# Substitutions in an antibody Fv against a PepSY domain protein

The target was a PepSY domain-containing protein from Burkholderiaceae: MKTMNVRLAAAVALIALPFAAHATGSCTTEPKTKWMQDKEVSSQLEKQGYQVKRVKTEGSCYEVYALDKKGNHHEMVVNPVDGKPVSEEVNE

The starting Fv, numbered sequentially along each chain, was: VH: EVQLVQSGAEVKKPGSSVKVSCKASGGILSTYIISWVRQAPGQGLEWMGGIILVFDMINYAQKFQGRVTITADESTSTAYMELSSLRSEDTAVYYCARQAFFKSKTGDSWGQGTLVTVSS VL: NFMLTQPHSVSESPGKTVTISCTRSSGSIRDKYMYWYQQRPGSAPTTVIYRGSNRPSGVPDRFSGSIDSSSNSASLTISGLKTEDEADYYCQSVEGKKLYLVFGGGTKLTVL

All structures and effects on binding described here were computed rather than measured.

## Heavy S30R

Heavy S30, in CDR-H1, hydrogen-bonded to target K56. A quick pass on S30R predicted much weaker binding, with no reliable placement of the Fv. Arginine probably put bulk and positive charge against a lysine that had suited a small hydroxyl. The starting Fv remained the working design.

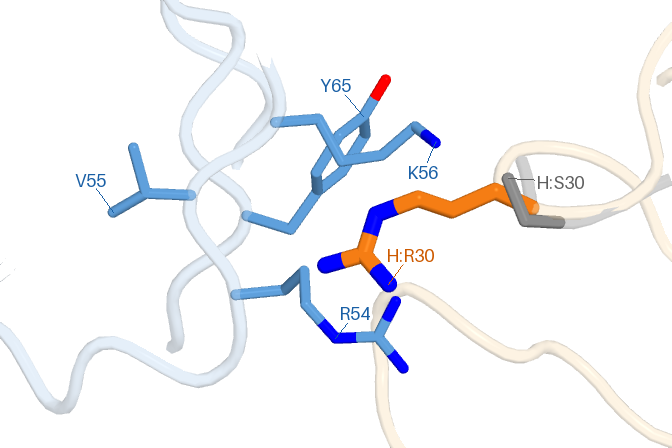
Heavy S30R laid onto the earlier pose (old side chain gray, new orange), with target R54, V55, K56 and Y65 in blue. The close-ups each come from a single predicted structure, whose polar contacts are dashed; the text goes by what most predictions agree on, which may be fewer bonds.

## Heavy V54A and F101Y

Heavy V54 (CDR-H2) rested against target R54 and Y65, while heavy F101 (CDR-H3) contacted target H73 and N91. Together, V54A and F101Y sharply worsened predicted binding and were dropped. The structure was uncertain. Alanine may have left a gap, or the tyrosine hydroxyl may have lacked room.

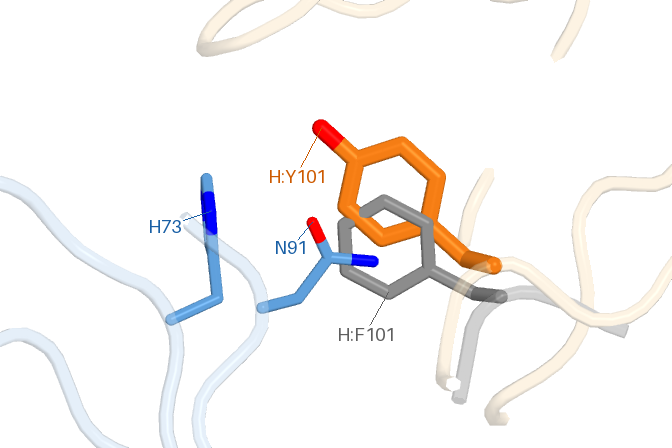
Heavy F101Y laid onto the earlier pose, beside target H73 and N91.

## Heavy T31R and F101L

Heavy T31 (CDR-H1) lay against target K56 and Y65, and heavy F101 against target H73 and N91. The T31R/F101L mutant was predicted to bind better and became the working design.

R31 kept the Y65 contact and formed a salt bridge with target E75. L101 packed less but retained the backbone hydrogen bond to N91. Meanwhile, heavy S104 lost its bond to E75, and heavy K105 its bridge to target E63. The new charge pair plausibly outweighed those losses, though neither substitution was tested alone.

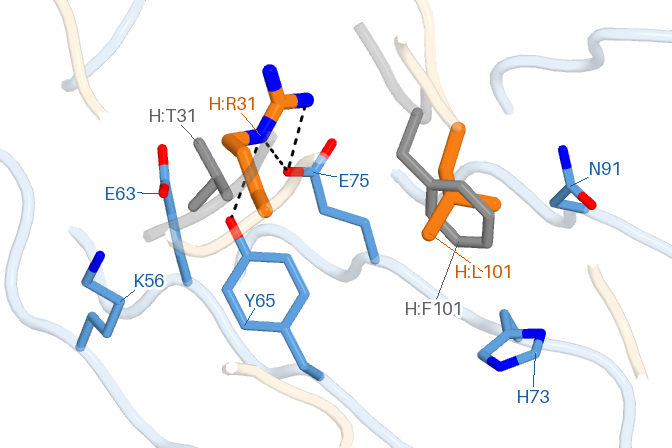
Heavy T31R and F101L among target K56, E63, Y65, H73, E75 and N91.

## Heavy L53V and light N54D

Heavy L53 (CDR-H2) hydrogen-bonded through its backbone to target R54, while light N54 (CDR-L2) had no lasting contact. When L53V and N54D were introduced, the modelled complex was about as tight, and neither was kept. Valine preserved the backbone bond and aspartate stayed off the target, which probably explained the tolerance.

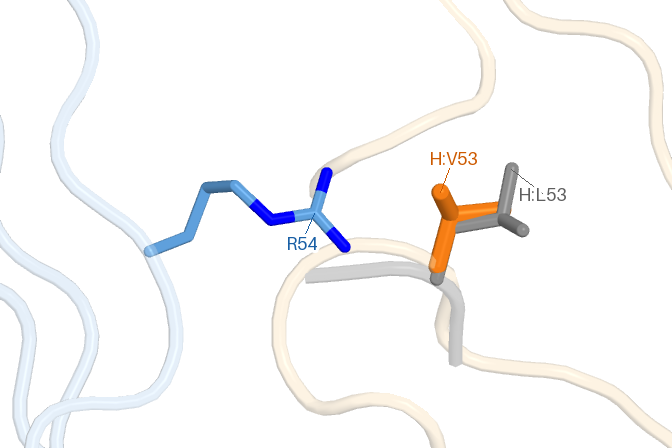
Heavy L53V beside target R54.

## Heavy V54Q

In the working design, heavy V54 sat against target Y65. V54Q was predicted to hurt binding badly and was discarded. No dependable pose emerged, but a longer, polar amide was probably a poor replacement for a compact hydrophobic group beside that ring.

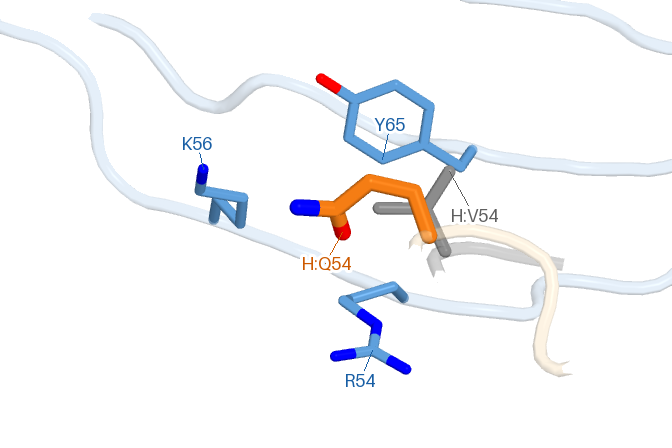
Heavy V54Q with target R54, K56 and Y65.

## Heavy V54I and F55I

Heavy V54 touched target Y65, and its neighbour F55 spanned target K53, Y65, A66, L67 and H73. Changing both to isoleucine greatly worsened computed binding, so the pair was rejected.

I54 still met Y65 and made a backbone bond to target R54, but I55 reached only K53 and Y65. The Fv shifted, losing contacts from heavy L53, M57 and E74, while light D31 and G96 gained bonds to target K70 and H73, respectively. Losing the broad aromatic ring seemed the likelier cause, although I54 may have contributed.

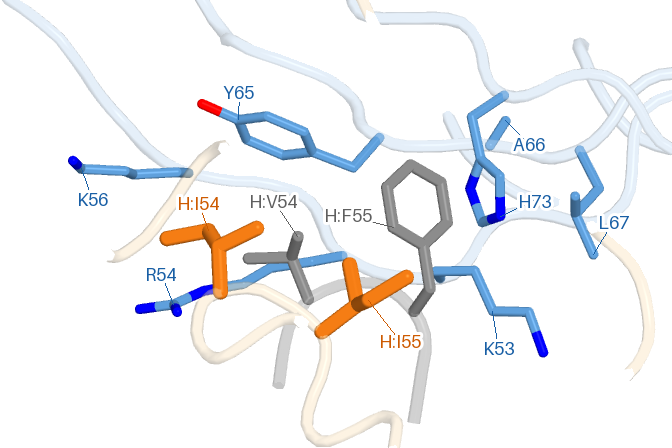
Heavy V54I and F55I with target K53, R54, Y65, A66, L67 and H73.

## Heavy F102I and light K32T

Heavy F102 (CDR-H3) nestled among target Y65, H73, H74, E75, E89, V90 and N91. Light K32 (CDR-L1) formed a salt bridge with target E92. The F102I/K32T mutant was expected to be far less able to bind and was set aside. Its placement was unresolved. Isoleucine probably could not cover the same strand surface, and threonine had no charge to offer E92.

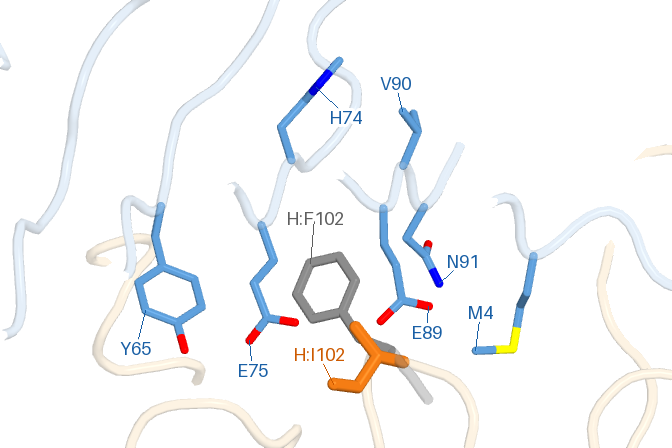
Heavy F102I laid onto the earlier pose, near target Y65, H74, E75, E89, V90 and N91.

## Heavy R31P

Heavy R31 leaned on target Y65 and paired with target E75. With R31P, the predicted complex was far weaker, so arginine stayed. The model offered no trustworthy geometry, but proline could not form the salt bridge and may also have distorted CDR-H1.

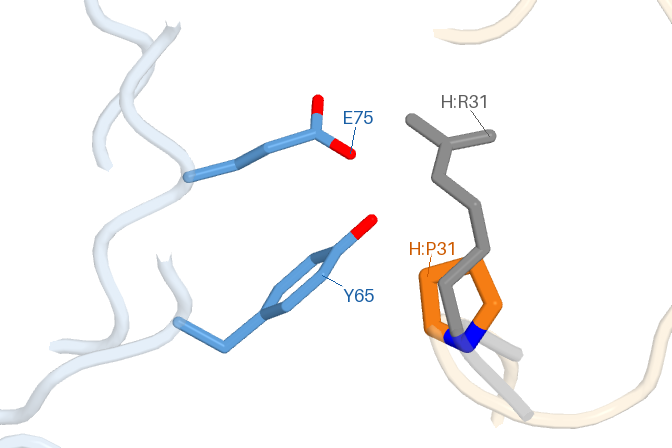
Heavy R31P laid onto the earlier pose, with target Y65 and E75.

## Heavy D56M and F102S

Heavy D56 (CDR-H2) formed a salt bridge with target R54, and heavy F102 covered the patch around target Y65 and H73. A quick pass on D56M with F102S predicted a large loss of binding, and both were dropped.

M56 only grazed target K53. S102 hydrogen-bonded to target E89 and touched N91, leaving the rest of the patch. Heavy L53 and L101 also lost their backbone bonds to the target. The missing charge, the missing ring or both could have been responsible.

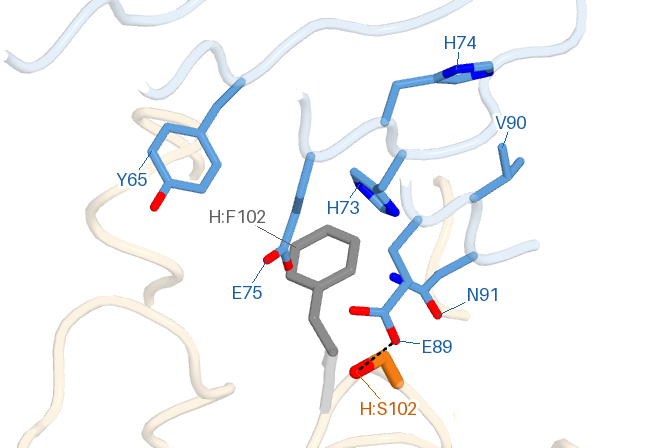
Heavy F102S with target Y65, H73, H74, E75, E89, V90 and N91.

## Heavy V54D and light R51Q

Heavy V54 contacted target Y65, whereas light R51 (CDR-L2) merely brushed target N91. Taken together, V54D and R51Q severely worsened modelled binding and were not kept. No clear pose was found. Placing a carboxylate against Y65 was probably costly, in line with the other losses at heavy 54, though R51Q could not be cleared of blame.

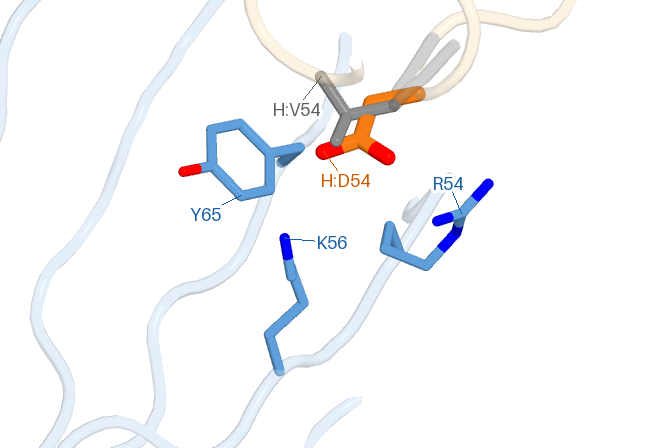
Heavy V54D laid onto the earlier pose, near target R54, K56 and Y65.

## Light R30Y and G96R

Light R30 (CDR-L1) and G96 (CDR-L3) made glancing contact with target E92 and H73, respectively. The R30Y/G96R mutant was predicted to bind about equally well, and the working design stood. Neither new side chain engaged the target consistently, so apparently little was lost or gained.

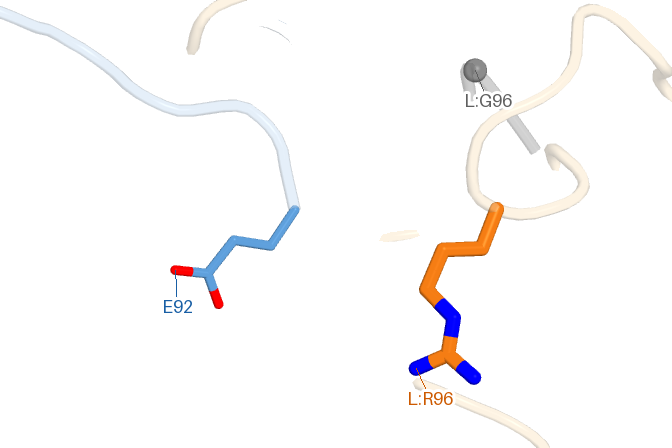
Light G96R near target E92, with the old binder laid onto the new pose.

## Heavy K103G

Heavy K103 (CDR-H3) lay along target E89 and bonded to it through the backbone. When K103G was introduced, the computed complex was weaker, and lysine was retained. Glycine scarcely reached E89, and the hydrogen bond disappeared. Added flexibility may have let the backbone drift out of position.

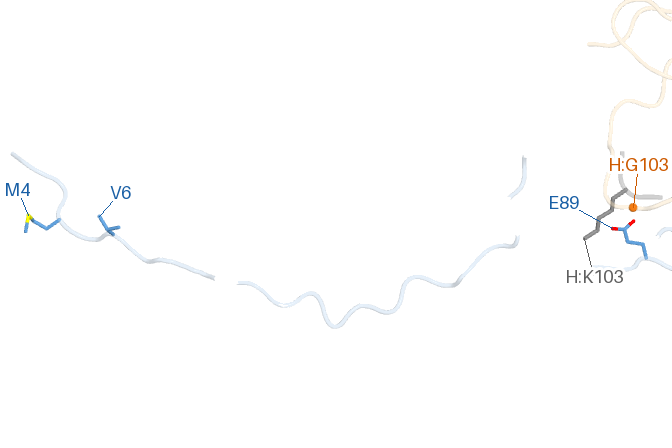
Heavy K103G with target M4, V6 and E89.

## Heavy M57R and light G96I

Heavy M57 (CDR-H2) rested on target H73, which light G96 only skimmed. M57R with G96I looked binding-neutral in the prediction and was not carried forward. The pose moved, with R57 hydrogen-bonding to H73 and I96 contacting target H73 and N91. The new contacts may simply have offset the lost methionine packing.

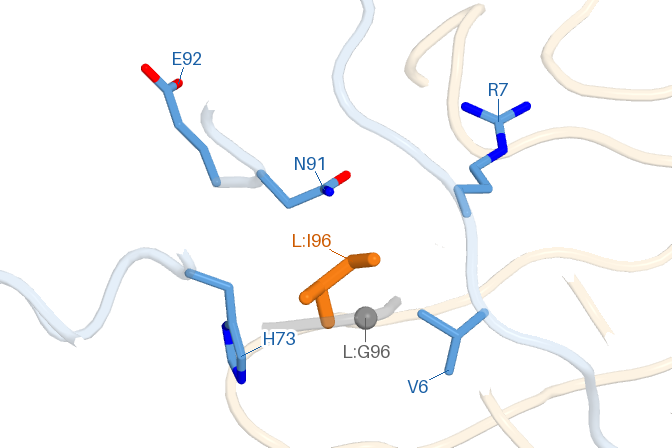
Light G96I near target H73, N91 and E92, with the old binder laid onto the new pose.

## Heavy L101S

Heavy L101 held target N91 through a backbone hydrogen bond. L101S worsened predicted binding dramatically and was rejected. Serine made no stable contact, the Fv moved, and heavy F102 came away from target Y65, H73 and H74. A sizeable nonpolar residue here, leucine or the original phenylalanine, probably helped position the neighbouring ring.

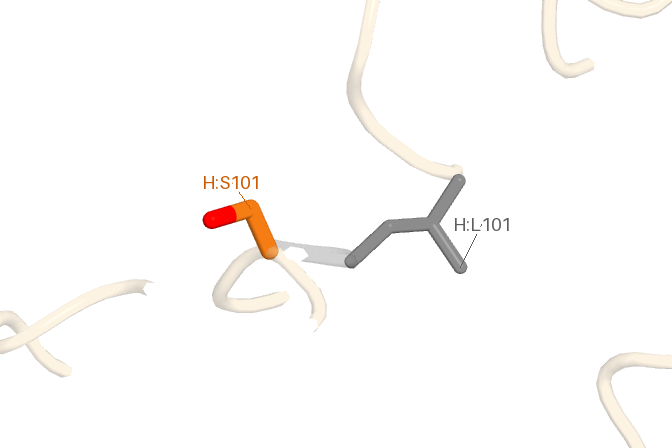
Heavy L101S, with the old binder laid onto the new pose and no target residue close enough to draw.

## Light Y33G and G96I

Light Y33 (CDR-L1) hydrogen-bonded to the backbone of target E92, and light G96 hardly reached target H73. The Y33G/G96I mutant was expected to be better able to bind, and both substitutions joined the working design.

I96 packed against H73, G33 had no persistent contact, and light K97 lost its packing against target G71. Isoleucine plausibly filled space beside the histidine. However, G96I had also been part of a neutral pair, so removing the tyrosine may have mattered too.

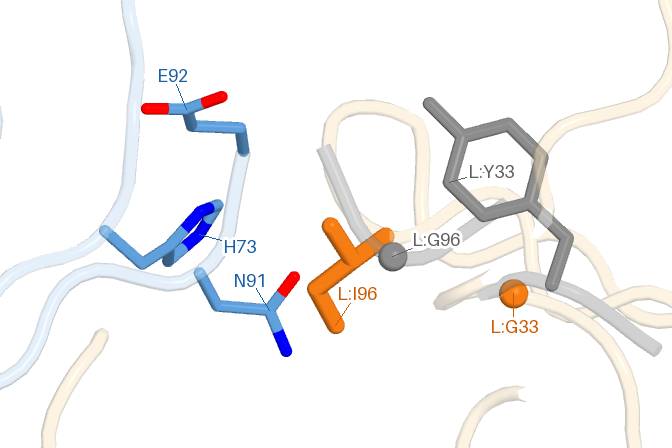
Light Y33G and G96I with target H73, N91 and E92.

## Light K97R

Light K97 (CDR-L3) hydrogen-bonded to the backbone of target K70, and both bonded to and lay against target N72. With K97R, the modelled complex was weaker, so lysine stayed. Arginine kept only the hydrogen bond to N72. Its broad guanidinium group probably fitted this turn of the target less well than lysine's compact amine.

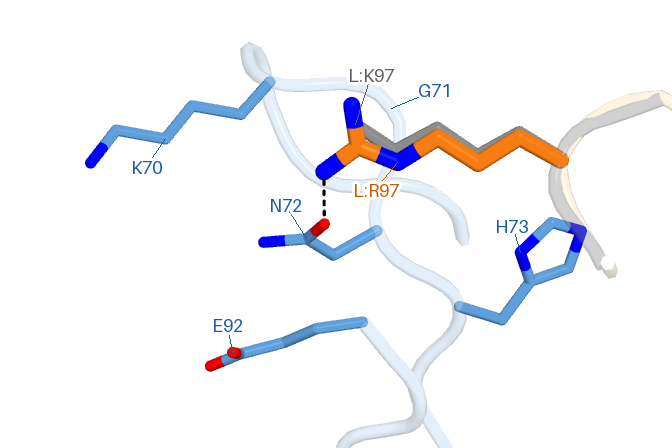
Light K97R with target K70, G71, N72, H73 and E92.

## Heavy R31K

Heavy R31 still contacted target Y65 and bridged to target E75. A quick pass on R31K predicted improved binding, and it entered the working design. Lysine preserved both interactions, while light K97 regained target G71 and heavy F102 lost target N91. These small changes did not clearly explain the gain.

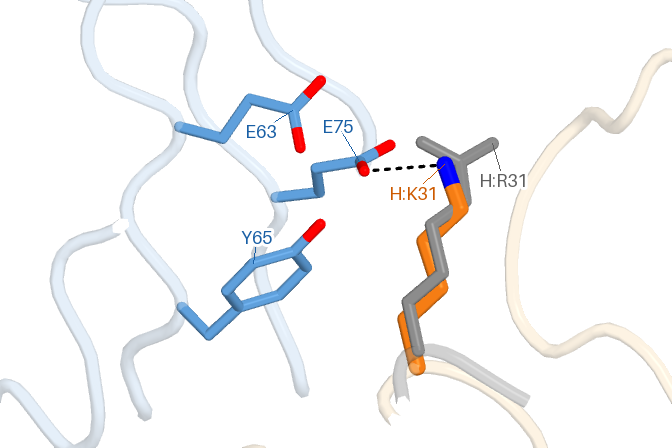
Heavy R31K with target E63, Y65 and E75.

## Heavy T31K and F101L with light Y33G and G96I

The best design combined these substitutions. It had a confidently modelled interface and was predicted to bind far better than the starting Fv.

Its sequence was: VH: EVQLVQSGAEVKKPGSSVKVSCKASGGILSKYIISWVRQAPGQGLEWMGGIILVFDMINYAQKFQGRVTITADESTSTAYMELSSLRSEDTAVYYCARQALFKSKTGDSWGQGTLVTVSS VL: NFMLTQPHSVSESPGKTVTISCTRSSGSIRDKGMYWYQQRPGSAPTTVIYRGSNRPSGVPDRFSGSIDSSSNSASLTISGLKTEDEADYYCQSVEIKKLYLVFGGGTKLTVL

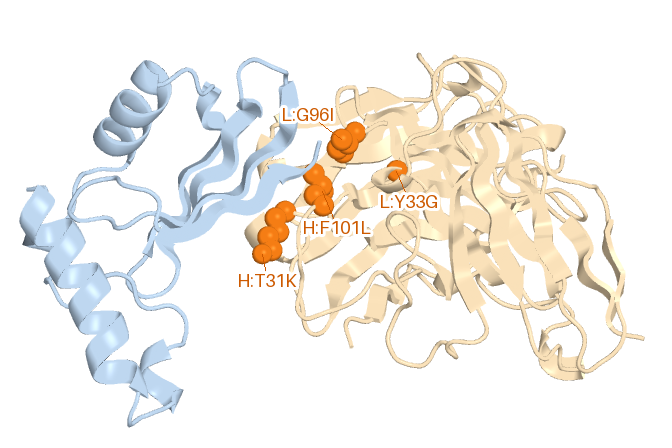
The whole final complex, with the target pale blue, the binder pale orange and side chains that differ from the start as orange spheres.

The predictions favored a hydrophobic centre over the target strands bearing Y65 and H73. Phenylalanines at heavy 55 and 102 carried the broadest contacts, supported by compact valine at heavy 54 and leucine at heavy 101. Heavy M57 and light I96, the latter favored alongside light G33, added packing on H73.

Around that centre, they favored closely matched polar partners: a small hydroxyl at heavy 30 for target K56, a positive residue (preferably lysine) at heavy 31 for target E75, and lysine at light 97 for target K70 to N72. Acidic heavy D56 and framework E74 paired with target R54. The backbones of heavy 53, 101 and 103 bonded to target R54, N91 and E89, respectively.

They disfavored arginine at heavy 30 or light 97, proline at heavy 31, serine at heavy 101 and glycine at heavy 103. Every mutant that replaced heavy V54, F55 or F102 was also predicted to bind far worse, so although most carried a second substitution, those residues looked best left alone.